Researcher: The target is a type II toxin-antitoxin system RelE/ParE family toxin from Maricaulis.

Target sequence: MKRVRWSSRAGRDMTEAHDFIAQDDADAALRMILTVESATEYLLTYPSMGRQGRLKNTRELVIPHLPYLIVYRSASSEVEILRLLHTSRDRSK

Starting nanobody, numbered sequentially rather than by an antibody scheme: QVQLQESGGGLVQAGGSLRLSCAASGSTTYINAMGWYRQAPGKQREFVAISIDTTTFYAGSVKGRFTISRDNAKNTVYLQMNSLEPEDTAVYYCNVKLNFIFYWGQGTQVTVSA

Predicted structure:
Amino acid sequence: MKRVRWSSRAGRDMTEAHDFIAQDDADAALRMILTVESATEYLLTYPSMGRQGRLKNTRELVIPHLPYLIVYRSASSEVEILRLLHTSRDRSK
Amino acid sequence: QVQLQESGGGLVQAGGSLRLSCAASGSTTYINAMGWYRQAPGKQREFVAISIDTTTFYAGSVKGRFTISRDNAKNTVYLQMNSLEPEDTAVYYCNVKLNFIFYWGQGTQVTVSA
């Protein structure tokens, strides 16, 4: 059974994104968490739906209606979330 | 389709501890994401913690004090709350997501007195 796994770096990205939004809008921060989780669930069925990423063996999925994208890679038993990046900020990887 | 049963809330003095539980029933399918959220009177509902498979995330306001864990055999998620403060007073809700549908519990009251 395929599963979503978050790297330590992606976990910190998620927490930082949440805390940044929550300073001004707790509901928006909550909705970001839920929307990102939903997007990663789609990757279990459609692991190639993101575009080819800048790093070898990675892909990028722009999150609908949010200024974030997921950097991930897919294997037979899991989808690994490597980063959660803000699309308007510096995206050096 | 999924039913959530929360327990473990109550009244506790500042500095105390509580452990919340939320059992999900009505499905045998693995639940990838299980989480805890809270709402104080007059405030928006806010994120507390979520477990996505083996990875956990915490709101900054509870980091270091709260620990989320899960028992996949029982489809149960837990929230260990330590060093409680009056600001933690809220109704705590568990949430699971299955088949792209969010299921919310009825909530359990946590009250932290000075």
């Amino acid at each position: 059974m395929k599963r979503v796994r978050w790297s330590s770096r992606a976990g910190r990205d998620m927490t930082e994104a949440h805390d940044f939004i929550a300073q001004d809008d707790a509901d928006a921060a909550l909705r970001m968490i839920l929307t990102v989780e939903s997007a990663t669930e789609y990757l279990l069925t459609y692991p190639s739906m993101g575009r080819q990423g800048r790093l070898k063996n990675t892909r990028e999925l722009v999150i609908p209606h949010l200024p974030y994208l997921i950097v991930y890679r897919s294997a037979s038993s899991e989808v690994e979330i490597l980063r959660l990046l803000h699309t308007s900020r510096d995206r050096s990887k | 389709q999924v039913q959530l049963q929360e327990s473990g809330g109550g009244l506790v003095q500042a500095g105390g501890s509580l452990r919340l539980s939320c059992a999900a029933s009505g499905s045998t399918t693995y639940i990838n994401a299980m989480g805890w959220y809270r709402q104080a009177p007059g405030k928006q509902r806010e994120f507390v913690a979520i477990s996505i498979d083996t990875t956990t995330f915490y709101a900054g306001s509870v980091k270091g004090r709260f620990t989320i864990s899960r028992d996949n055999a029982k489809n149960t998620v837990y929230l260990q709350m330590n060093s409680l403060e009056p600001e933690d007073t809220a109704v705590y809700y568990c949430n699971v997501k299955l088949n792209f549908i969010f299921y919310w519990g009825q909530g359990t009251q946590v009250t932290v007195s000075a």

Modeller: All structures and binding outcomes here are computed predictions, not measurements.

Researcher: What does Y30L/F57P/F102L, one mutation in each of the binder's CDRs, do?

Modeller: It is predicted to weaken binding greatly. The original rings rest on target Met1 and Arg3 (Tyr30), Trp6, Gly11 and Met14 (Phe57), and Leu34 (Phe102). No reliable pose emerges without them, perhaps because aromatic surface is lost and proline constrains the backbone.

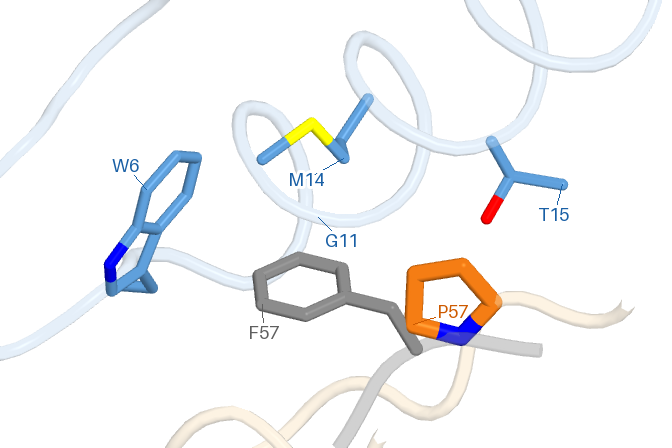
F57P beside target Trp6, Gly11, Met14 and Thr15, with the old side chain gray, the new orange and target residues blue. Here and below, any dashes link polar atoms that lie close in one sampled model; the discussion ignores those that don't recur across predictions.

Researcher: And N32D/T55V/Y58I, in CDR1 and CDR2?

Modeller: Predicted binding falls sharply, with no dependable pose. Binder Asn32 originally grazes target Val4 and Glu37, Thr55 meets Trp6, and Tyr58 brushes Thr15. Aspartate might repel Glu37, but its effect isn't isolated.

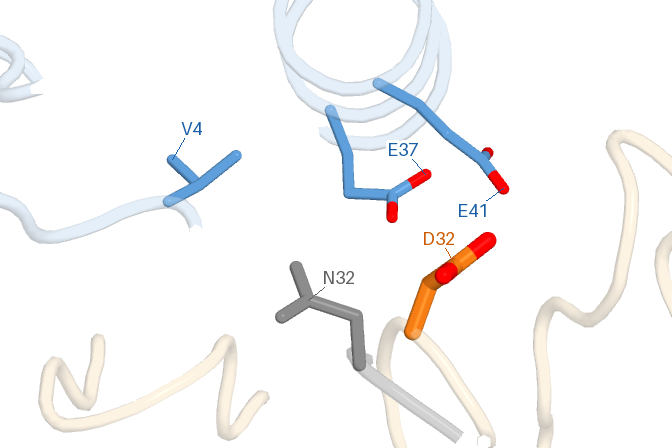
N32D, overlaid on the earlier pose, with target Val4, Glu37 and Glu41.

Researcher: What about F102Y alone, in CDR3?

Modeller: That is predicted to strengthen binding and becomes the running best. The ring still lies against target Leu34, while tyrosine adds hydrogen bonds to that residue's backbone and to Glu37 and Ser38. The hydroxyl seems to suit a helix where greasy and polar residues are neighbours.

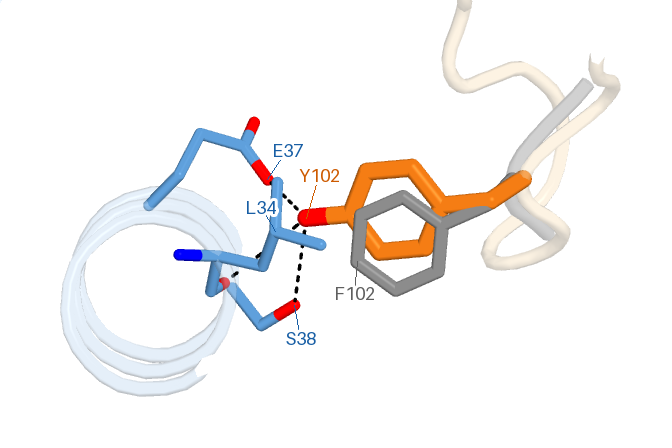
F102Y with target Leu34, Glu37 and Ser38.

Researcher: From there, Y30R/Y102F?

Modeller: Binding is expected to be much weaker. The new hydrogen bonds lose their hydroxyl, and the binder cannot be placed reliably. Since the starting design tolerates Phe102, Arg30 probably contributes, possibly by repelling target Arg3.

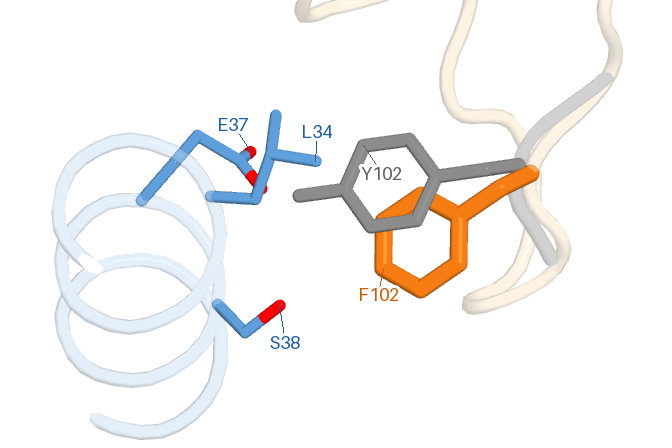
Y102F, overlaid on the earlier pose, with target Leu34, Glu37 and Ser38.

Researcher: How does Y30R/K97L fare?

Modeller: It is predicted to weaken binding substantially. In CDR3, Lys97 forms salt bridges with target Glu37 and Glu41 and a hydrogen bond with Ser38; leucine trades these for contact with Leu34. Binder Arg30 finds no lasting partner, and Tyr102 loses its bond to Glu37.

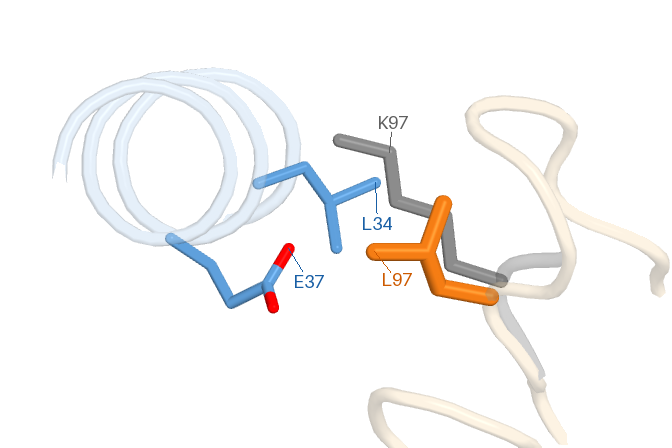
K97L with target Leu34 and Glu37, the old binder overlaid on the new pose.

Researcher: What happens with T55L/K97F/F100G?

Modeller: Modelled binding weakens. Leu55 reaches beyond target Trp6 to Gly11 and Met14, but Phe97 gives up the salt bridges, and Gly100 in CDR3 loses the ring that lay on target Glu41 and Tyr42. The binder shifts, shedding several framework contacts.

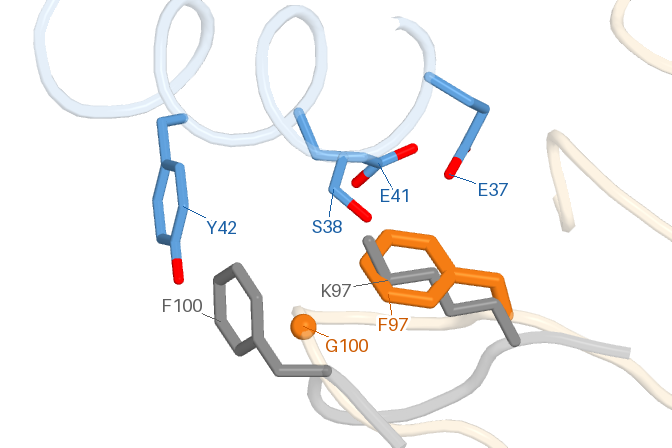
K97F/F100G with target Glu37, Ser38, Glu41 and Tyr42.

Researcher: And N32S/F57Y?

Modeller: The pair is predicted to weaken binding severely, leaving no trustworthy pose. Asn32 only skims target Glu37, whereas Phe57 sits against Trp6, Gly11 and Met14. That largely nonpolar patch may accommodate a hydroxyl poorly, though serine could also matter.

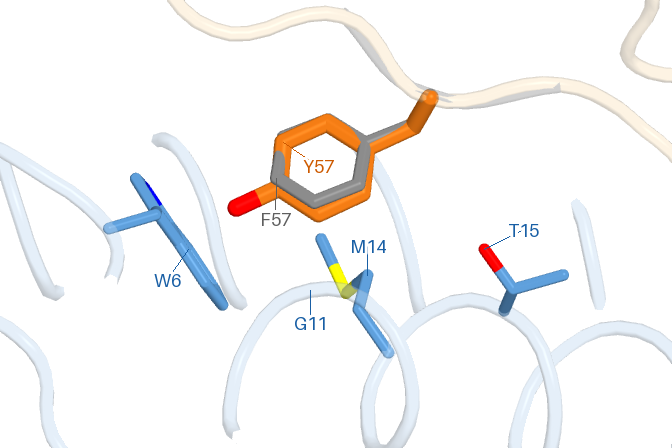
F57Y, overlaid on the earlier pose, with target Trp6, Gly11, Met14 and Thr15.

Researcher: What comes of Y58F/F100I?

Modeller: A large loss in predicted binding. Tyr58 lightly touches target Thr15, and Phe100 covers Glu41 and Tyr42. Branched isoleucine may fit worse than a flat ring, but without a credible pose the cause stays open.

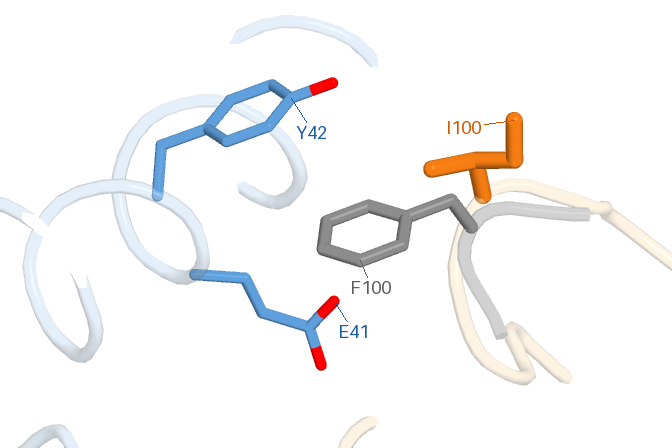
F100I with target Glu41 and Tyr42.

Researcher: How about T29D/K97F/Y102H?

Modeller: This round is predicted to strengthen binding, and all three mutations enter the running best. Phe97 lies across target Glu37, Ser38 and Glu41, suggesting that packing can substitute for salt bridges there. His102 keeps the contact with target Leu34 and the hydrogen bond to Ser38, while Asp29 in CDR1 has no stable partner. Binder Ile52 also gains target Val4 and Trp6. No single mutation can take the credit.

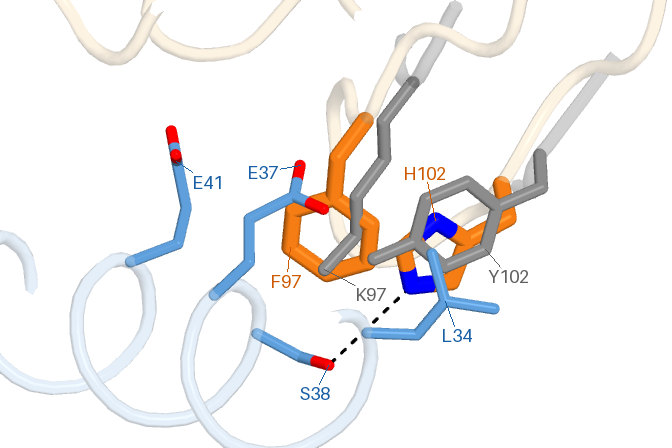
K97F/Y102H with target Leu34, Glu37, Ser38 and Glu41.

Researcher: What does N32G do to that design?

Modeller: Predicted binding is essentially unchanged, so Asn32 stays. Its contacts with target Lys2, Arg3, Val4, Glu41 and Leu44 are faint, and glycine retains only Glu41. Binder Asp53 exchanges its salt bridge with Arg3 for a hydrogen bond to Val4's backbone, perhaps an even trade.

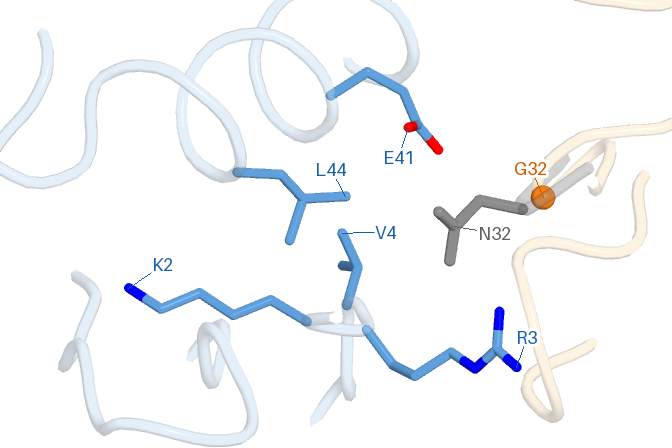
N32G with target Lys2, Arg3, Val4, Glu41 and Leu44.

Researcher: And D53Q/F100L?

Modeller: It is predicted to weaken binding. Gln53 in CDR2 still touches target Arg3 but lacks the charge for a salt bridge, while Leu100 preserves contact with target Tyr42. The lost charge pair is a plausible cause, though not isolated.

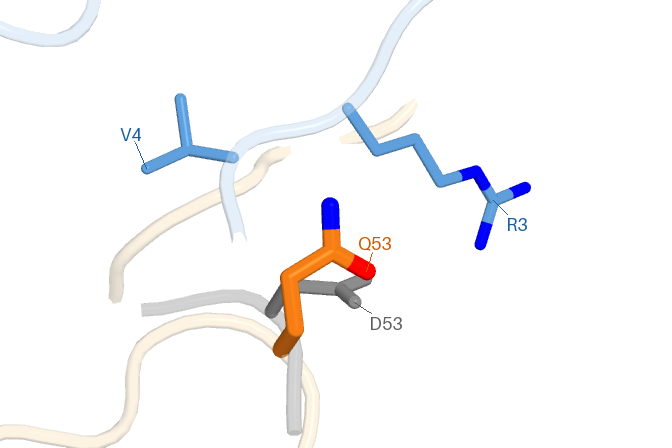
D53Q with target Arg3 and Val4.

Researcher: What about T55M/N95L/F100L?

Modeller: Computed binding drops steeply. Met55 spreads over target Trp6, Gly11 and Met14, and Leu100 meets Glu41 and Tyr42, while Leu95 in CDR3 loses a glancing touch on Leu34. The binder shifts, and its framework residues Tyr37, Gln44 and Arg45 lose contacts. These changes don't clearly explain so large a drop.

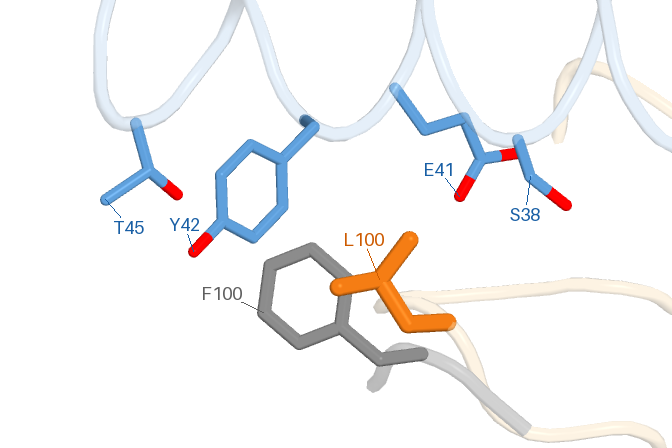
F100L with target Ser38, Glu41, Tyr42 and Thr45.

Researcher: How does D53Y/F97L turn out?

Modeller: It is predicted to weaken binding greatly, and no convincing complex forms. The charge facing target Arg3 and the ring covering target Glu37, Ser38 and Glu41 disappear together, so either could be responsible.

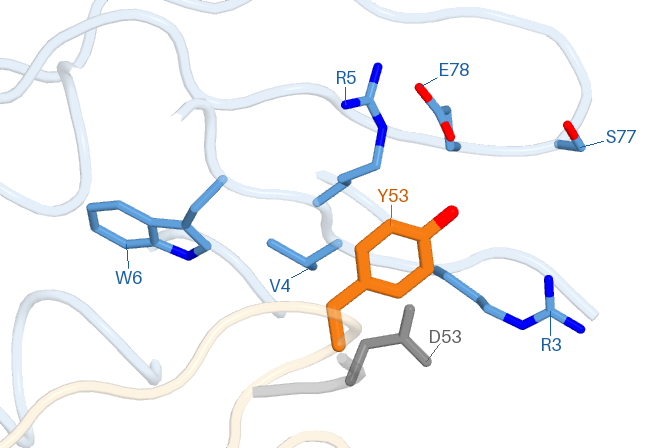
D53Y, overlaid on the earlier pose, with target Arg3, Val4, Arg5, Trp6, Ser77 and Glu78.

Researcher: And D29G/H102F?

Modeller: Far weaker binding is predicted, with the pose uncertain. Phenylalanine cannot replace histidine's hydrogen bond to target Ser38. Binder Asp29 has no persistent contact to lose, although glycine might loosen CDR1.

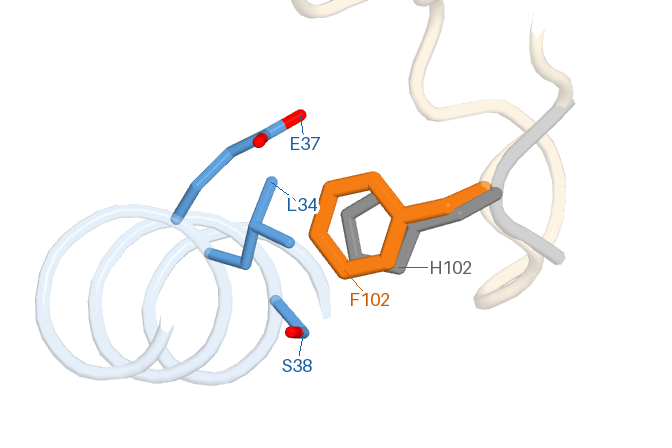
H102F, overlaid on the earlier pose, with target Leu34, Glu37 and Ser38.

Researcher: What follows from Y30K/D53F/F97L?

Modeller: Modelled binding weakens drastically, and the binder has no reliable placement. Tyr30's ring on target Met1, Asp53's salt bridge and Phe97's broad face are all removed. Lysine may also be unwelcome near target Arg3.

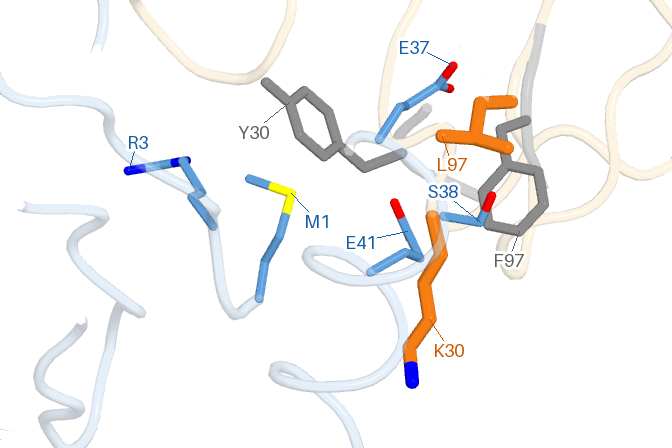
Y30K/F97L, overlaid on the earlier pose, with target Met1, Arg3, Glu37, Ser38 and Glu41.

Researcher: What about T55L/F100G?

Modeller: The pair is predicted to strengthen binding and joins the running best. Leu55 covers target Trp6, Gly11 and Met14, where threonine reached only Trp6. Gly100 gives up target Tyr42 and just grazes Ser38 and Glu41. The pose shifts, costing some framework contacts, while binder Asp53 gains packing and a backbone hydrogen bond at Trp6.

Both mutations appeared in an unfavorable round with Phe97 but without Asp29 and His102, so their value apparently depends on the surrounding sequence.

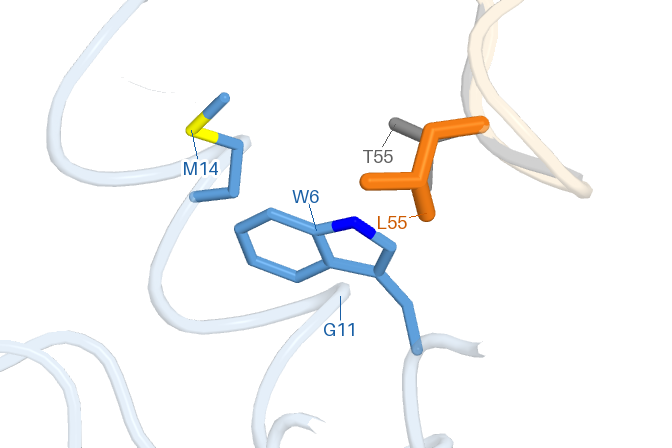
T55L with target Trp6, Gly11 and Met14, the old binder overlaid on the new pose.

Researcher: On that background, D29N/F57H/F97P?

Modeller: Expected binding is much weaker. His57 keeps target His18 and Ile33 but loses Met14. Pro97 merely skims target Glu37 and Glu41, where phenylalanine pressed against Leu34, Glu37 and Ser38. Position 29 brushes target Met1 either way, so reduced packing is the likelier cause.

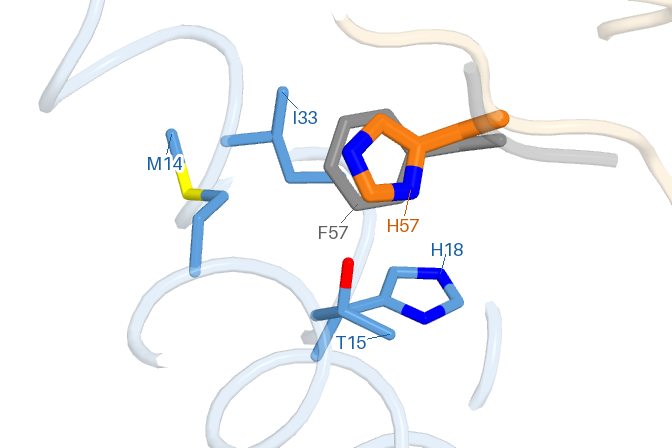
F57H with target Met14, Thr15, His18 and Ile33.

Researcher: And Y30N/L55F?

Modeller: That is predicted to weaken binding considerably. Asn30 makes only marginal contacts in place of tyrosine's packing against target Met1 and Arg3. Phe55 retains target Trp6 and Gly11 but misses Met14, perhaps because a rigid ring fits less well than leucine.

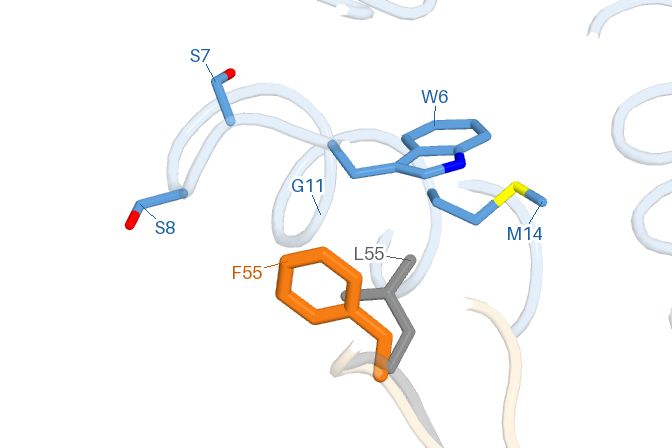
L55F with target Trp6, Ser7, Ser8, Gly11 and Met14.

Researcher: What does Y30F do?

Modeller: It leaves predicted binding about level, and Tyr30 is kept. Both rings rest on target Met1 and Arg3, suggesting that the hydroxyl adds little.

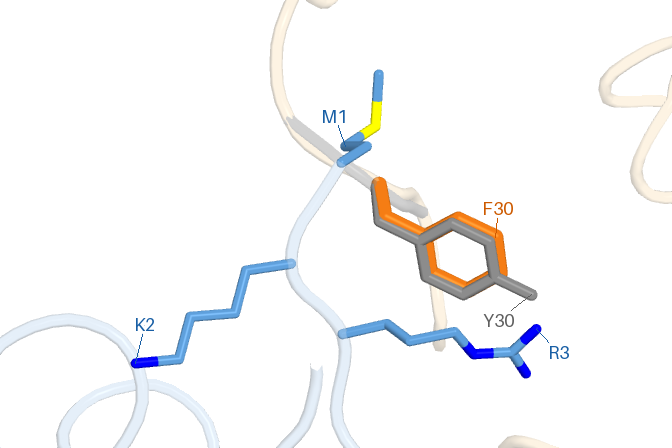
Y30F with target Met1, Lys2 and Arg3.

Researcher: Which design is best overall?

Modeller: The one carrying T29D/T55L/K97F/F100G/F102H. It is predicted to bind far more strongly than the start, with a confidently modelled interface.

Its sequence: QVQLQESGGGLVQAGGSLRLSCAASGSTDYINAMGWYRQAPGKQREFVAISIDTLTFYAGSVKGRFTISRDNAKNTVYLQMNSLEPEDTAVYYCNVFLNGIHYWGQGTQVTVSA

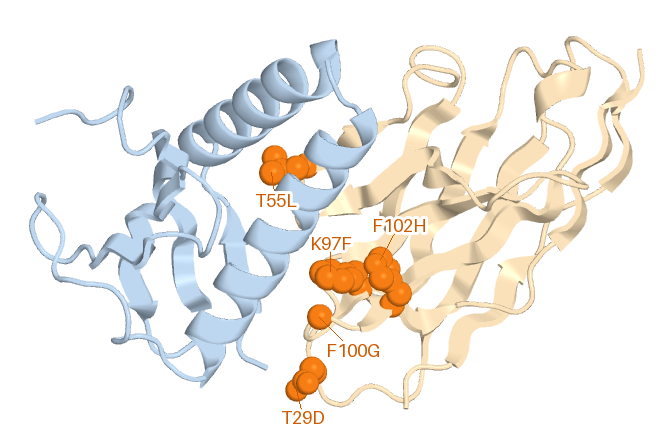
The final complex, with the target pale blue, the binder pale orange and side chains differing from the start as orange spheres.

Researcher: What does this target want from a binder?

Modeller: The predictions favor an aromatic ring at binder position 30 against target Met1 and Arg3, and aspartate at 53 to pair with Arg3 and bond to Trp6's backbone. Leucine at 55 suits the target's Trp6, Gly11 and Met14 patch, with phenylalanine at 57 covering Met14, His18 and Ile33.

Along the target helix bearing Leu34, Glu37 and Ser38, they favor phenylalanine at 97 in combination with Asp29 and His102. A hydrogen-bonding ring at 102 has support from F102Y alone, although His102 is not among the final pose's main contacts. Gly100 is favored only alongside Leu55 in that background.

Designs fare worse in the predictions with positive charge at 30, an uncharged residue at 53, proline at 57 or 97, or a more polar ring at 57. Those warnings all come from combined mutations, so each is an inference.